The starting design was a nanobody (VHH) directed at a glutaredoxin from Gammaproteobacteria, and it had no reliably predicted position on that target. All structures and binding outcomes described here came from computed predictions of the interface, and none was checked by experiment.

Target sequence: MAKIEIYTKHYCPHCKAAKHTLKRLGLTYREIEVSDNPTRLNEMKNRSQRRTVPQIFVGDHHVGGNDDLVASIRSGNFEQILERQGITHNAK

Starting design: QLQLVESGGGLVQAGGSMRLSCAASGTISIYAMGWHRQAPGKQRELVAKILDFFEKYDDSVKGRFTISRDNTKNTVYLQMNSLKVEDTAVYYCAAADGFLGRPAYWGQGTQVTVSS

Predicted structure:
């Protein structure tokens, strides 16, 4: 099962940016598209306590939106989140 | 397959500077480019890596070494300042499929020797 999940909508530049960043890191992810899907949208709202896309999760950990993702990568926190959630990666 | 060729190594006095270059046979913009080093009797270790605006350095070289890249020339550089005897190693250029990924392509290495 994918351990990285991203909630997205159609016509979402920040969603496209977040997906691009995950790919550039060499990570796989499951995209959960919530346009016209109230069940998935409510799922996102319940998990994140936020109403907007994108929302990124690593396992049960809520990373946040695109700005949160970029900030966590630059600080090194994202790598720590991956390790704590048991995601195998080869960064050193 | 991507081919990597290091150059610029040699002998340098402690406290000196040296710039390594790595020429690639193809487009490098899609790869996380990096420098690794292997001292005698030690494991090969990451020195620095770069992809887009992301950079990472080993703590032992922070503030002294700078990685950079020129995607138009398919070349990556390592500027090494304030060199120490402990920096003596074979330096390898590497390319990884993603910033957090394991290197898929390696150069043959260039020797850097820092004398006291």
């Amino acid at each position: 099962m994918a351990k990285i999940e991203i909630y997205t909508k159609h016509y979402c530049p920040h969603c496209k940016a977040a997906k691009h960043t995950l790919k550039r890191l060499g990570l796989t992810y499951r995209e959960i598209e919530v346009s016209d899907n109230p069940t998935r949208l409510n799922e996102m709202k319940n998990r994140s306590q936020r109403r907007t896309v994108p929302q990124i999760f690593v396992g049960d950990h809520h990373v946040g939106g695109n700005d949160d993702l970029v900030a966590s990568i630059r600080s090194g926190n994202f790598e720590q989140i991956l390790e704590r959630q048991g995601i195998t990666h080869n960064a050193k | 397959q991507l081919q990597l060729v290091e150059s610029g190594g040699g002998l340098v006095q402690a406290g000196g500077s040296m710039r390594l270059s790595c020429a690639a046979s193809g487009t490098i913009s899609i790869y996380a480019m990096g420098w690794h080093r292997q001292a005698p009797g030690k494991q090969r270790e990451l020195v620095a890596k770069i992809l887009d605006f992301f950079e990472k350095y080993d703590d032992s070289v922070k503030g002294r070494f700078t990685i950079s890249r020129d995607n138009t020339k398919n070349t990556v550089y390592l500027q090494m300042n304030s060199l120490k005897v402990e920096d003596t190693a074979v330096y390898y250029c590497a390319a990884a499929d993603g910033f957090l990924g394991r290197p898929a392509y390696w150069g043959q290495g260039t020797q850097v020797t820092v004398s006291s």

Residues were numbered sequentially along each chain, not by an antibody scheme. Each design was made from, and compared with, the best one up to that point, called the template. The replacements lay in the binder's three recognition loops, CDR1, CDR2 and CDR3.

## Design 1: D52->Q

D52->Q exchanged an acidic side chain in CDR2 for a longer, neutral amide. No contacts could be assigned to D52 in the starting design. In a word, the prediction was worse. The variant also lacked a dependable pose, so contacts could not explain the decline, and the starting design remained the template.

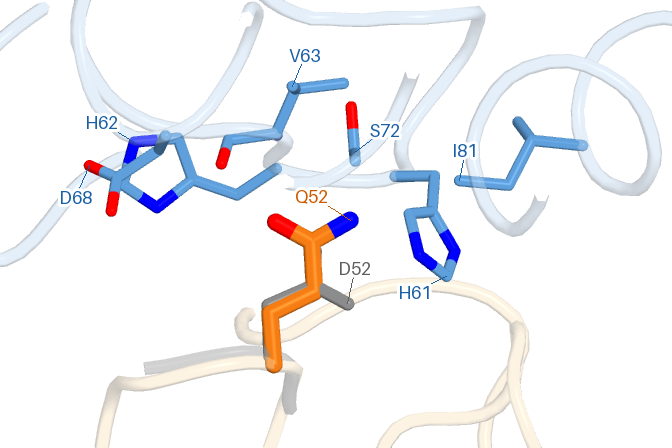
D52->Q with the old binder laid onto the new pose, showing the old side chain in gray, the new one in orange and target residues including H61, H62 and D68 in blue. These views use one predicted model apiece and draw its polar contacts as dashes; the text counts only contacts that most of the models share.

## Design 2: G101->R

G101->R put a long, positively charged side chain into CDR3, in place of a glycine with no assignable contacts. Carrying it, the binder was predicted to attach far more firmly. A defined pose emerged, with R101 resting against target loop residues G26 and A91. The arginine may have supplied packing surface while making CDR3 less flexible. This design became the template.

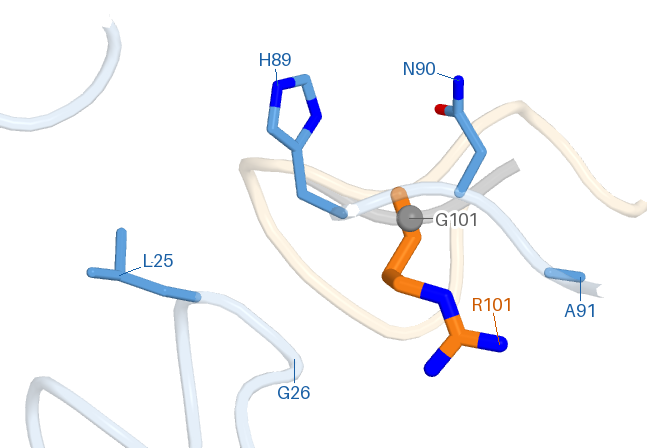
G101->R beside target residues L25, G26, H89, N90 and A91.

## Design 3: G98->Y and R101->N

In CDR3, G98->Y added an aromatic ring where glycine had grazed target R24, L25 and G26, and R101->N shortened the side chain lying against target G26 and A91. The computed outcome was a large loss of binding. The binder could no longer be placed reliably. Crowding at position 98 or lost reach at 101 could have been responsible, and neither replacement was kept.

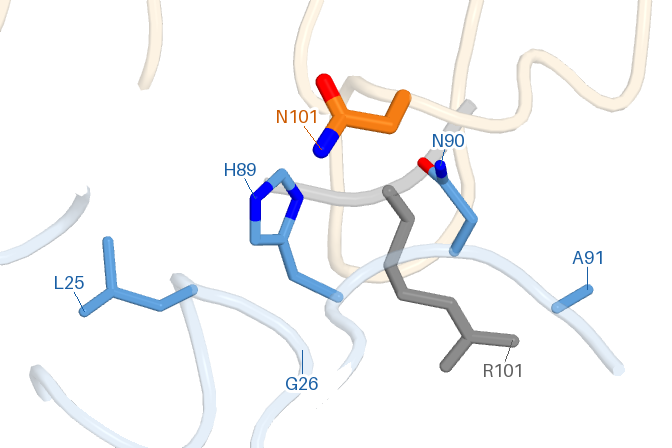
R101->N near target G26 and A91, with the variant laid onto the template's pose.

## Design 4: R101->H

R101->H substituted a compact imidazole ring for the arginine that touched target G26 and A91. Predicted binding after this replacement was weaker. H101 hydrogen-bonded to the backbone of target G26 and lay against G26 and N90. Binder L100 gained contact with target L27, while binder F54 lost contact with target R74. The new hydrogen bond apparently did not make up for giving up a long, flexible side chain, and the template kept R101.

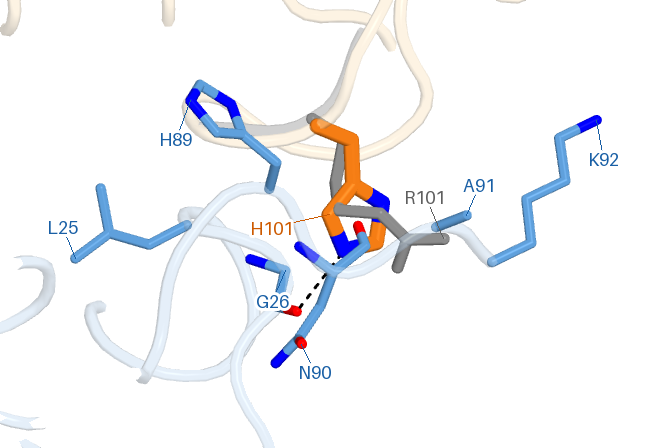
R101->H with target residues including G26, N90 and A91.

## Design 5: S29->D

S29->D introduced a negative charge in CDR1, where serine had hydrogen-bonded through its backbone to target R24. Modelled binding with this replacement held about level. D29 made the same bond, as might be expected of an interaction that needs no particular side chain. Binder F54 again lost target R74, suggesting that this contact was dispensable. The template was unchanged.

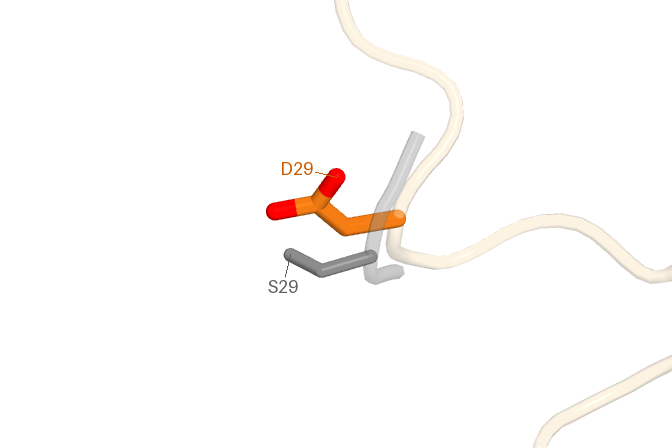
S29->D, with no target residue close enough to be drawn.

## Design 6: L51->W and L100->S

L51->W enlarged a CDR2 residue that leaned on target R24, and L100->S made a CDR3 residue small and polar. L100 had contacted target L25, E79 and H89, with its backbone hydrogen-bonded to L25 and H89. The predicted verdict on binding was much worse. No credible pose remained. The tryptophan may have been too bulky, or the serine may have removed needed hydrophobic contact. Both were discarded.

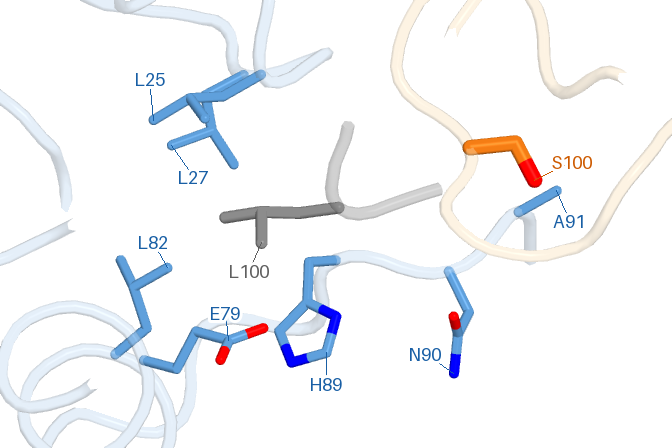
L100->S near target L25, E79 and H89, with the variant laid onto the template's pose.

## Design 7: K56->T and G98->A

K56->T removed the CDR2 lysine that formed a salt bridge with target E79, while G98->A added a methyl group where CDR3 skimmed target R24, L25 and G26. Put briefly, the prediction was far worse. The variant had no settled position and was dropped. Loss of the charge pair was one plausible cause. Another was the loss of glycine, which permits tight approaches and backbone angles that even alanine disfavors.

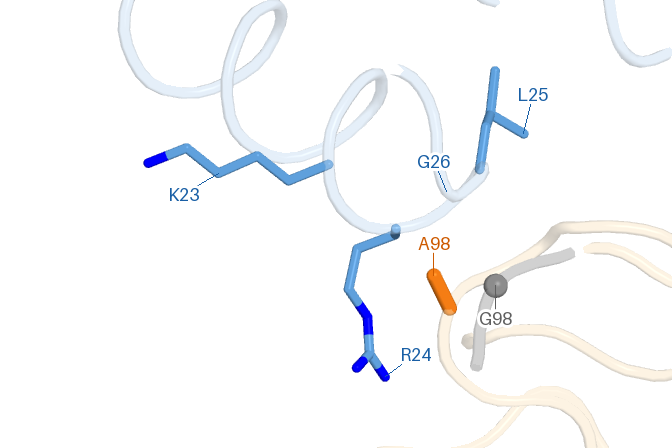
G98->A near target K23, R24, L25 and G26, with the variant laid onto the template's pose.

## Design 8: R102->N

R102->N placed a short, neutral amide at a CDR3 position that had rested on target N90. Carrying it, the binder was expected to attach with about equal firmness. N102 kept that contact and added hydrogen bonds to the N90 backbone from both its own backbone and its side chain. Such bonds may gain little when they merely replace bonds to water. The template retained R102.

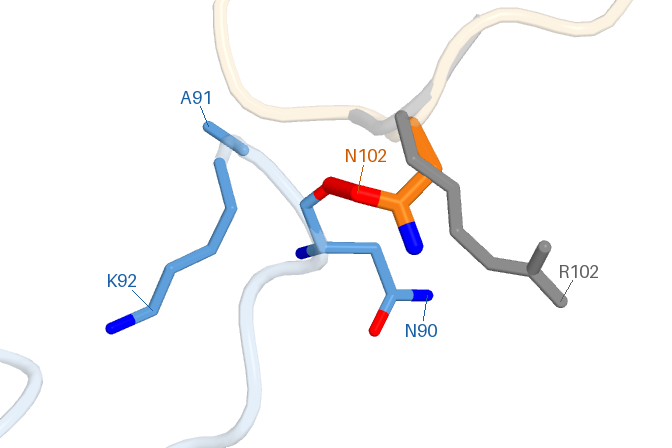
R102->N beside target N90, A91 and K92.

## Design 9: K56->H and R102->E

K56->H put a shorter, mostly uncharged residue in place of the lysine paired with target E79, and R102->E reversed the charge next to target N90. The modelled outcome was a loss of binding. H56 only brushed E79, whereas E102 still lay against N90, and binder L100 picked up target L27. The missing salt bridge seemed the likelier cause, although the charge reversal could have contributed. Neither replacement was carried forward.

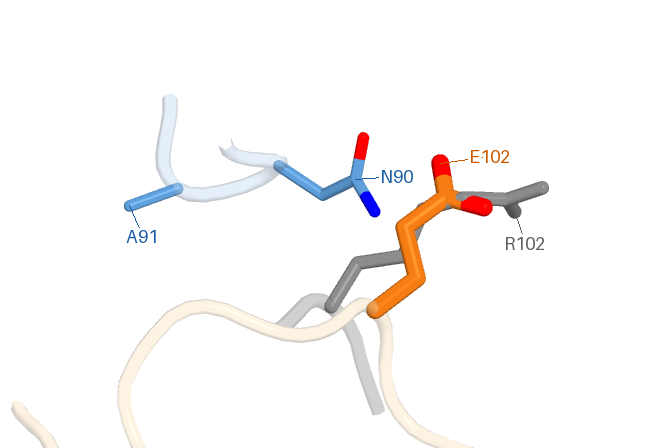
R102->E beside target N90 and A91.

## Design 10: D52->G

D52->G removed the CDR2 carboxylate that, in this template, formed a salt bridge with target R24. Computed binding after the replacement was weaker. G52 made no lasting contact, and binder L100 traded target H89 for L27. The result suggested that target R24 favored an acidic partner here, consistent with the earlier decline with glutamine. D52 stayed.

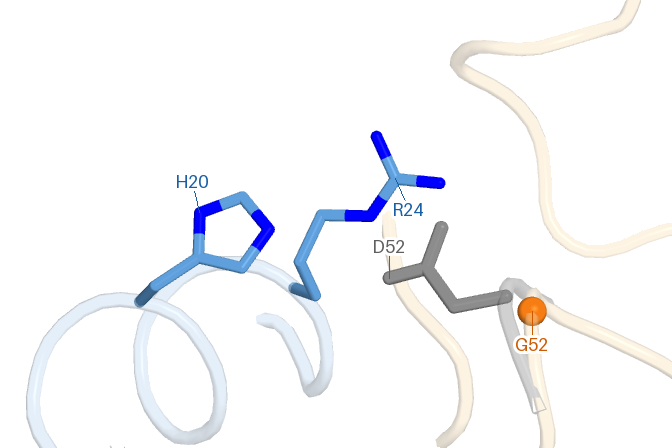
D52->G beside target H20 and R24.

## Design 11: I30->N

I30->N exchanged a hydrophobic CDR1 side chain for a polar amide. The isoleucine had hydrogen-bonded to target R24 through its backbone. Predicted binding with this replacement improved. N30 bonded to R24 through its side chain, while binder L100 ceased to lie against target H89. An amide, able to accept a hydrogen bond from arginine, probably suited this charged spot better than a hydrocarbon did. This design became the template.

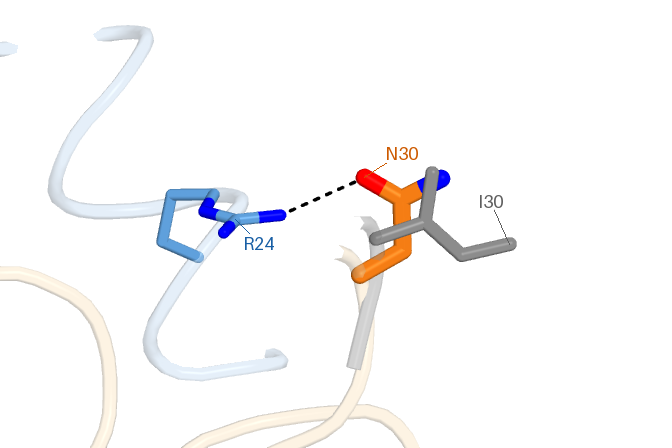
I30->N beside target R24.

## Design 12: F54->R and G98->S

F54->R put a charged residue in place of the CDR2 ring that sat against target T21, I73 and R74. G98->S added a small polar side chain where the binder passed close to target R24, L25 and G26. The computed verdict was that binding worsened greatly. The pose became uncertain, and the pair was rejected. Arginine may have been ill suited beside nonpolar I73 and positive R74, and serine may not have fitted at position 98.

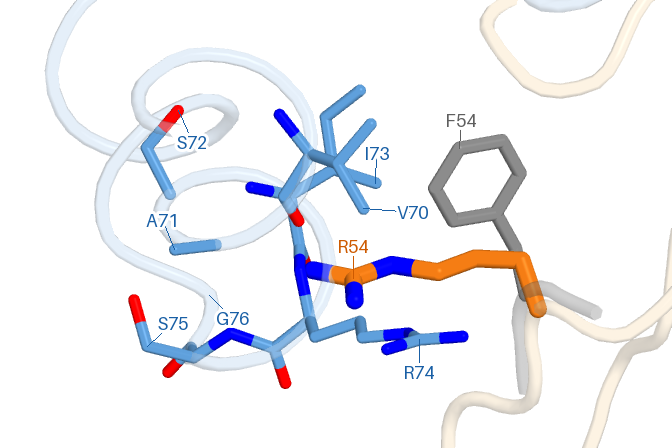
F54->R near target V70, I73 and R74, with the variant laid onto the template's pose.

## Design 13: S29->E and L100->Y

S29->E made acidic the CDR1 residue whose backbone bonded to target R24. L100->Y put a phenol ring in place of the leucine that touched target L25, F78 and E79 and shared a backbone hydrogen bond with L25. In a word, the prediction was better.

E29 simply preserved the bond to R24. Y100 kept the leucine's contacts, reached target L27 and L82, and added a backbone bond with target A91. Fuller coverage of this largely hydrophobic patch was a likely explanation, though neither replacement was tested alone. Both entered the template.

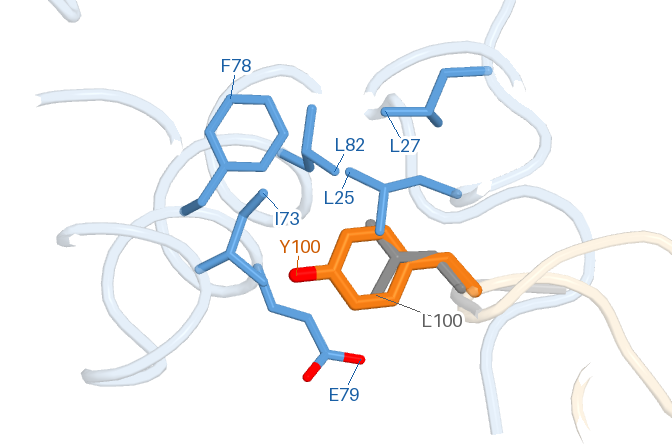
L100->Y among target L25, L27, I73, F78, E79 and L82.

## Design 14: F54->G and R101->N

F54->G stripped away the ring lying on target T21 and I73, and R101->N shortened the residue against target G26. Carrying both, the binder was predicted to attach far less firmly. No trustworthy pose was found. Each replacement reduced the surface available for packing, which may have loosened CDR2, CDR3 or both. The template was left as it was.

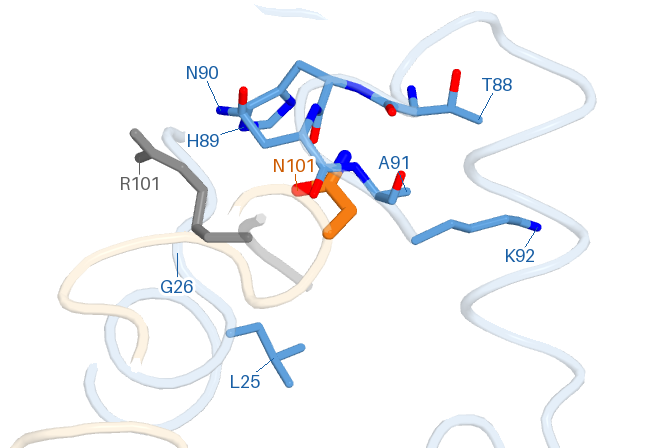
R101->N near target L25, G26 and A91, with the variant laid onto the template's pose.

## Design 15: F54->M and R101->Q

F54->M substituted a flexible, nonpolar chain for the ring on target T21 and I73, while R101->Q substituted a neutral amide for the arginine on target G26. The predicted outcome was a gain in binding.

M54 settled against target L25 and I73, and the neighboring binder residue F53 gained contact with target T21 and I73. Q101 stayed against G26 and hydrogen-bonded to its backbone. Methionine may have let CDR2 fit more closely, and glutamine may have combined sufficient reach with a useful polar group, but their contributions could not be separated. This design became the template.

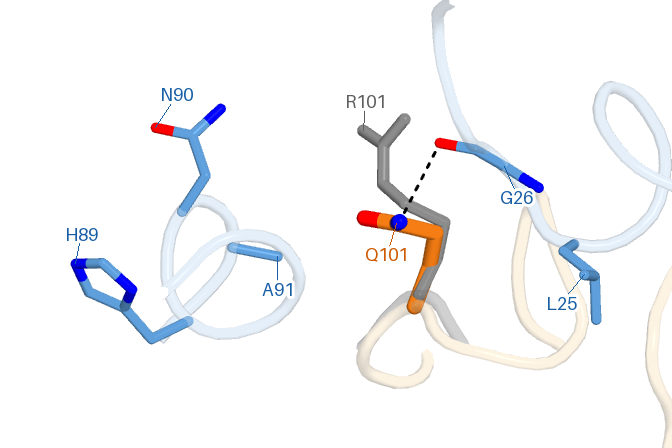
R101->Q beside target L25, G26, H89, N90 and A91.

## Design 16: G98->E

G98->E placed an acidic side chain at the CDR3 glycine that lightly touched target R24, L25 and G26. Modelled binding after this replacement was much weaker. Despite the nearby positive charge of R24, the binder lost its defined pose. This single replacement agreed with the paired designs carrying tyrosine, alanine or serine here, suggesting that the loop needed glycine's small size or backbone freedom. G98 was retained.

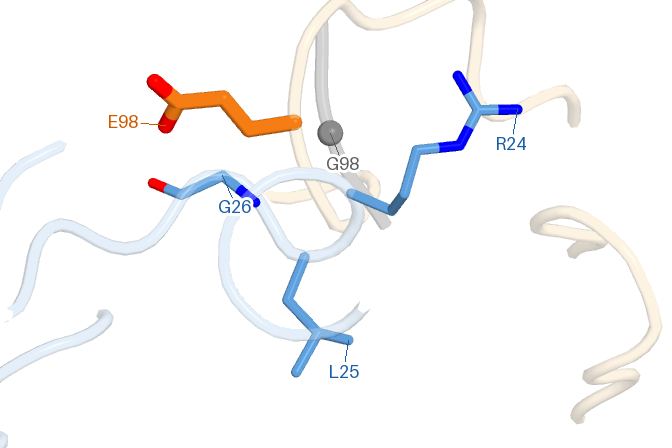
G98->E near target R24, L25 and G26, with the variant laid onto the template's pose.

## Design 17: Y100->M and R102->D

Y100->M removed the aromatic ring that lay against target L25, F78, E79 and L82. R102->D reversed the charge of a residue then only grazing target A91 and K92. Predicted binding with the pair worsened sharply. M100 kept the backbone bond to L25 and contact with L25, E79 and L82 but lost F78, while D102 touched target N90. Loss of ring packing may have mattered, although an effect of the aspartate could not be excluded. Neither was kept.

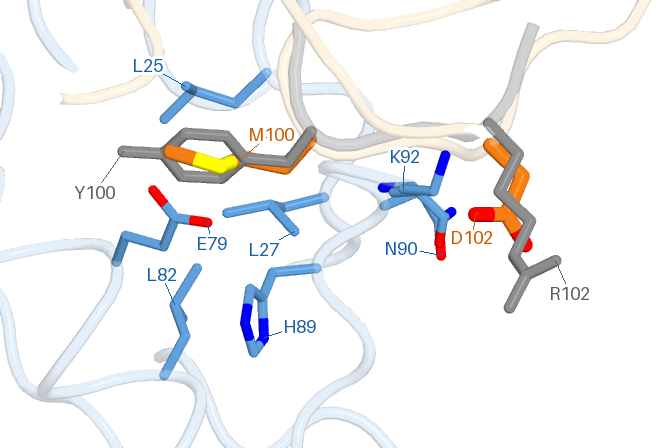
Y100->M and R102->D with target residues including L25, E79, L82 and N90.

## Design 18: K49->W and D52->Y

K49->W and D52->Y exchanged charged CDR2 residues for large aromatic ones. K49 had made no persistent contact with the target, whereas D52 had formed the salt bridge with target R24. The modelled verdict on binding was far worse. The variant could not be positioned with confidence and was set aside. The decline matched the direction of the other D52 replacements, but the tryptophan could also have disturbed the loop.

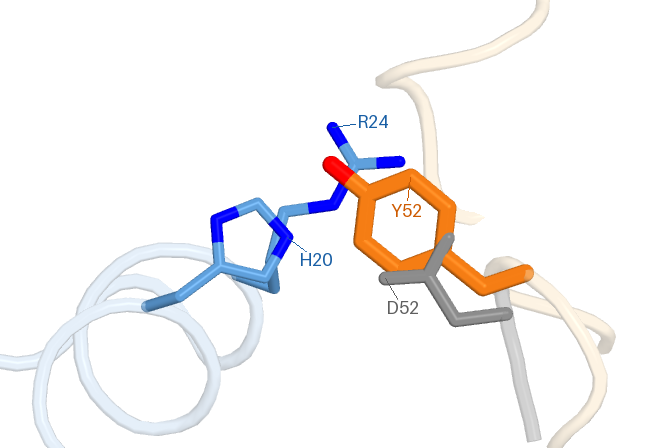
D52->Y near target H20 and R24, with the variant laid onto the template's pose.

## Design 19: Y100->F

Y100->F removed only the hydroxyl group from the tyrosine seated against target L25, F78, E79 and L82. In short, the prediction was far worse. Yet F100 preserved those contacts and the backbone bond to L25, and also reached target L27 and H89, so the contacts did not explain the loss. The hydroxyl may have helped the ring suit a partly polar setting, though no hydrogen bond to it was identified. Y100 stayed.

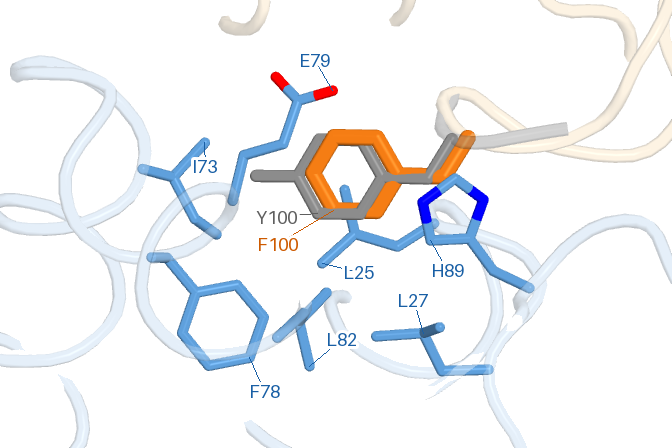
Y100->F among target L25, L27, I73, F78, E79, L82 and H89.

## The best design and what the target favored

Design 15 ranked highest overall, with a confidently modelled interface and far better predicted binding than the starting design. It differed from the start by S29->E, I30->N, F54->M, L100->Y and G101->Q.

Final design: QLQLVESGGGLVQAGGSMRLSCAASGTIENYAMGWHRQAPGKQRELVAKILDFMEKYDDSVKGRFTISRDNTKNTVYLQMNSLKVEDTAVYYCAAADGFYQRPAYWGQGTQVTVSS

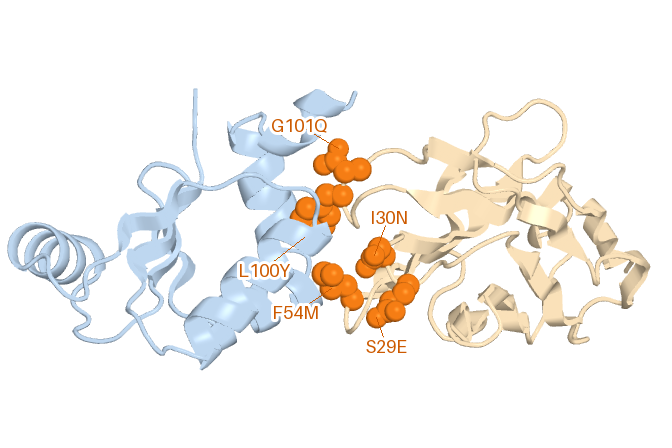
The whole final complex, with the target in pale blue, the binder in pale orange and the side chains that differ from the start as orange spheres.

The predictions favored a binder that surrounded target R24, with an acid at position 52, a hydrogen-bonding amide at 30, and further contact from L51 and the backbone of 29. They also favored keeping binder K56 opposite target E79. Nonpolar side chains at 53 and 54 covered the helical surface around target T21, L25 and I73.

In CDR3, the backbones of F99 and Y100 bonded to the target backbone at R24 and L25. The preferred loop had glycine at 98, tyrosine at 100 against target L25, F78 and L82, and a long, flexible arginine or glutamine at 101 against target G26. Positions 29 and 102 tolerated the single replacements tried.

The predictions argued against adding a side chain at 98, breaking either salt bridge, putting glycine or histidine at 101, or exchanging Y100 even for phenylalanine. Arginine or glycine at 54, asparagine at 101, serine or methionine at 100, and tryptophan at 49 or 51 also appeared unfavorable, although that evidence came only from paired replacements.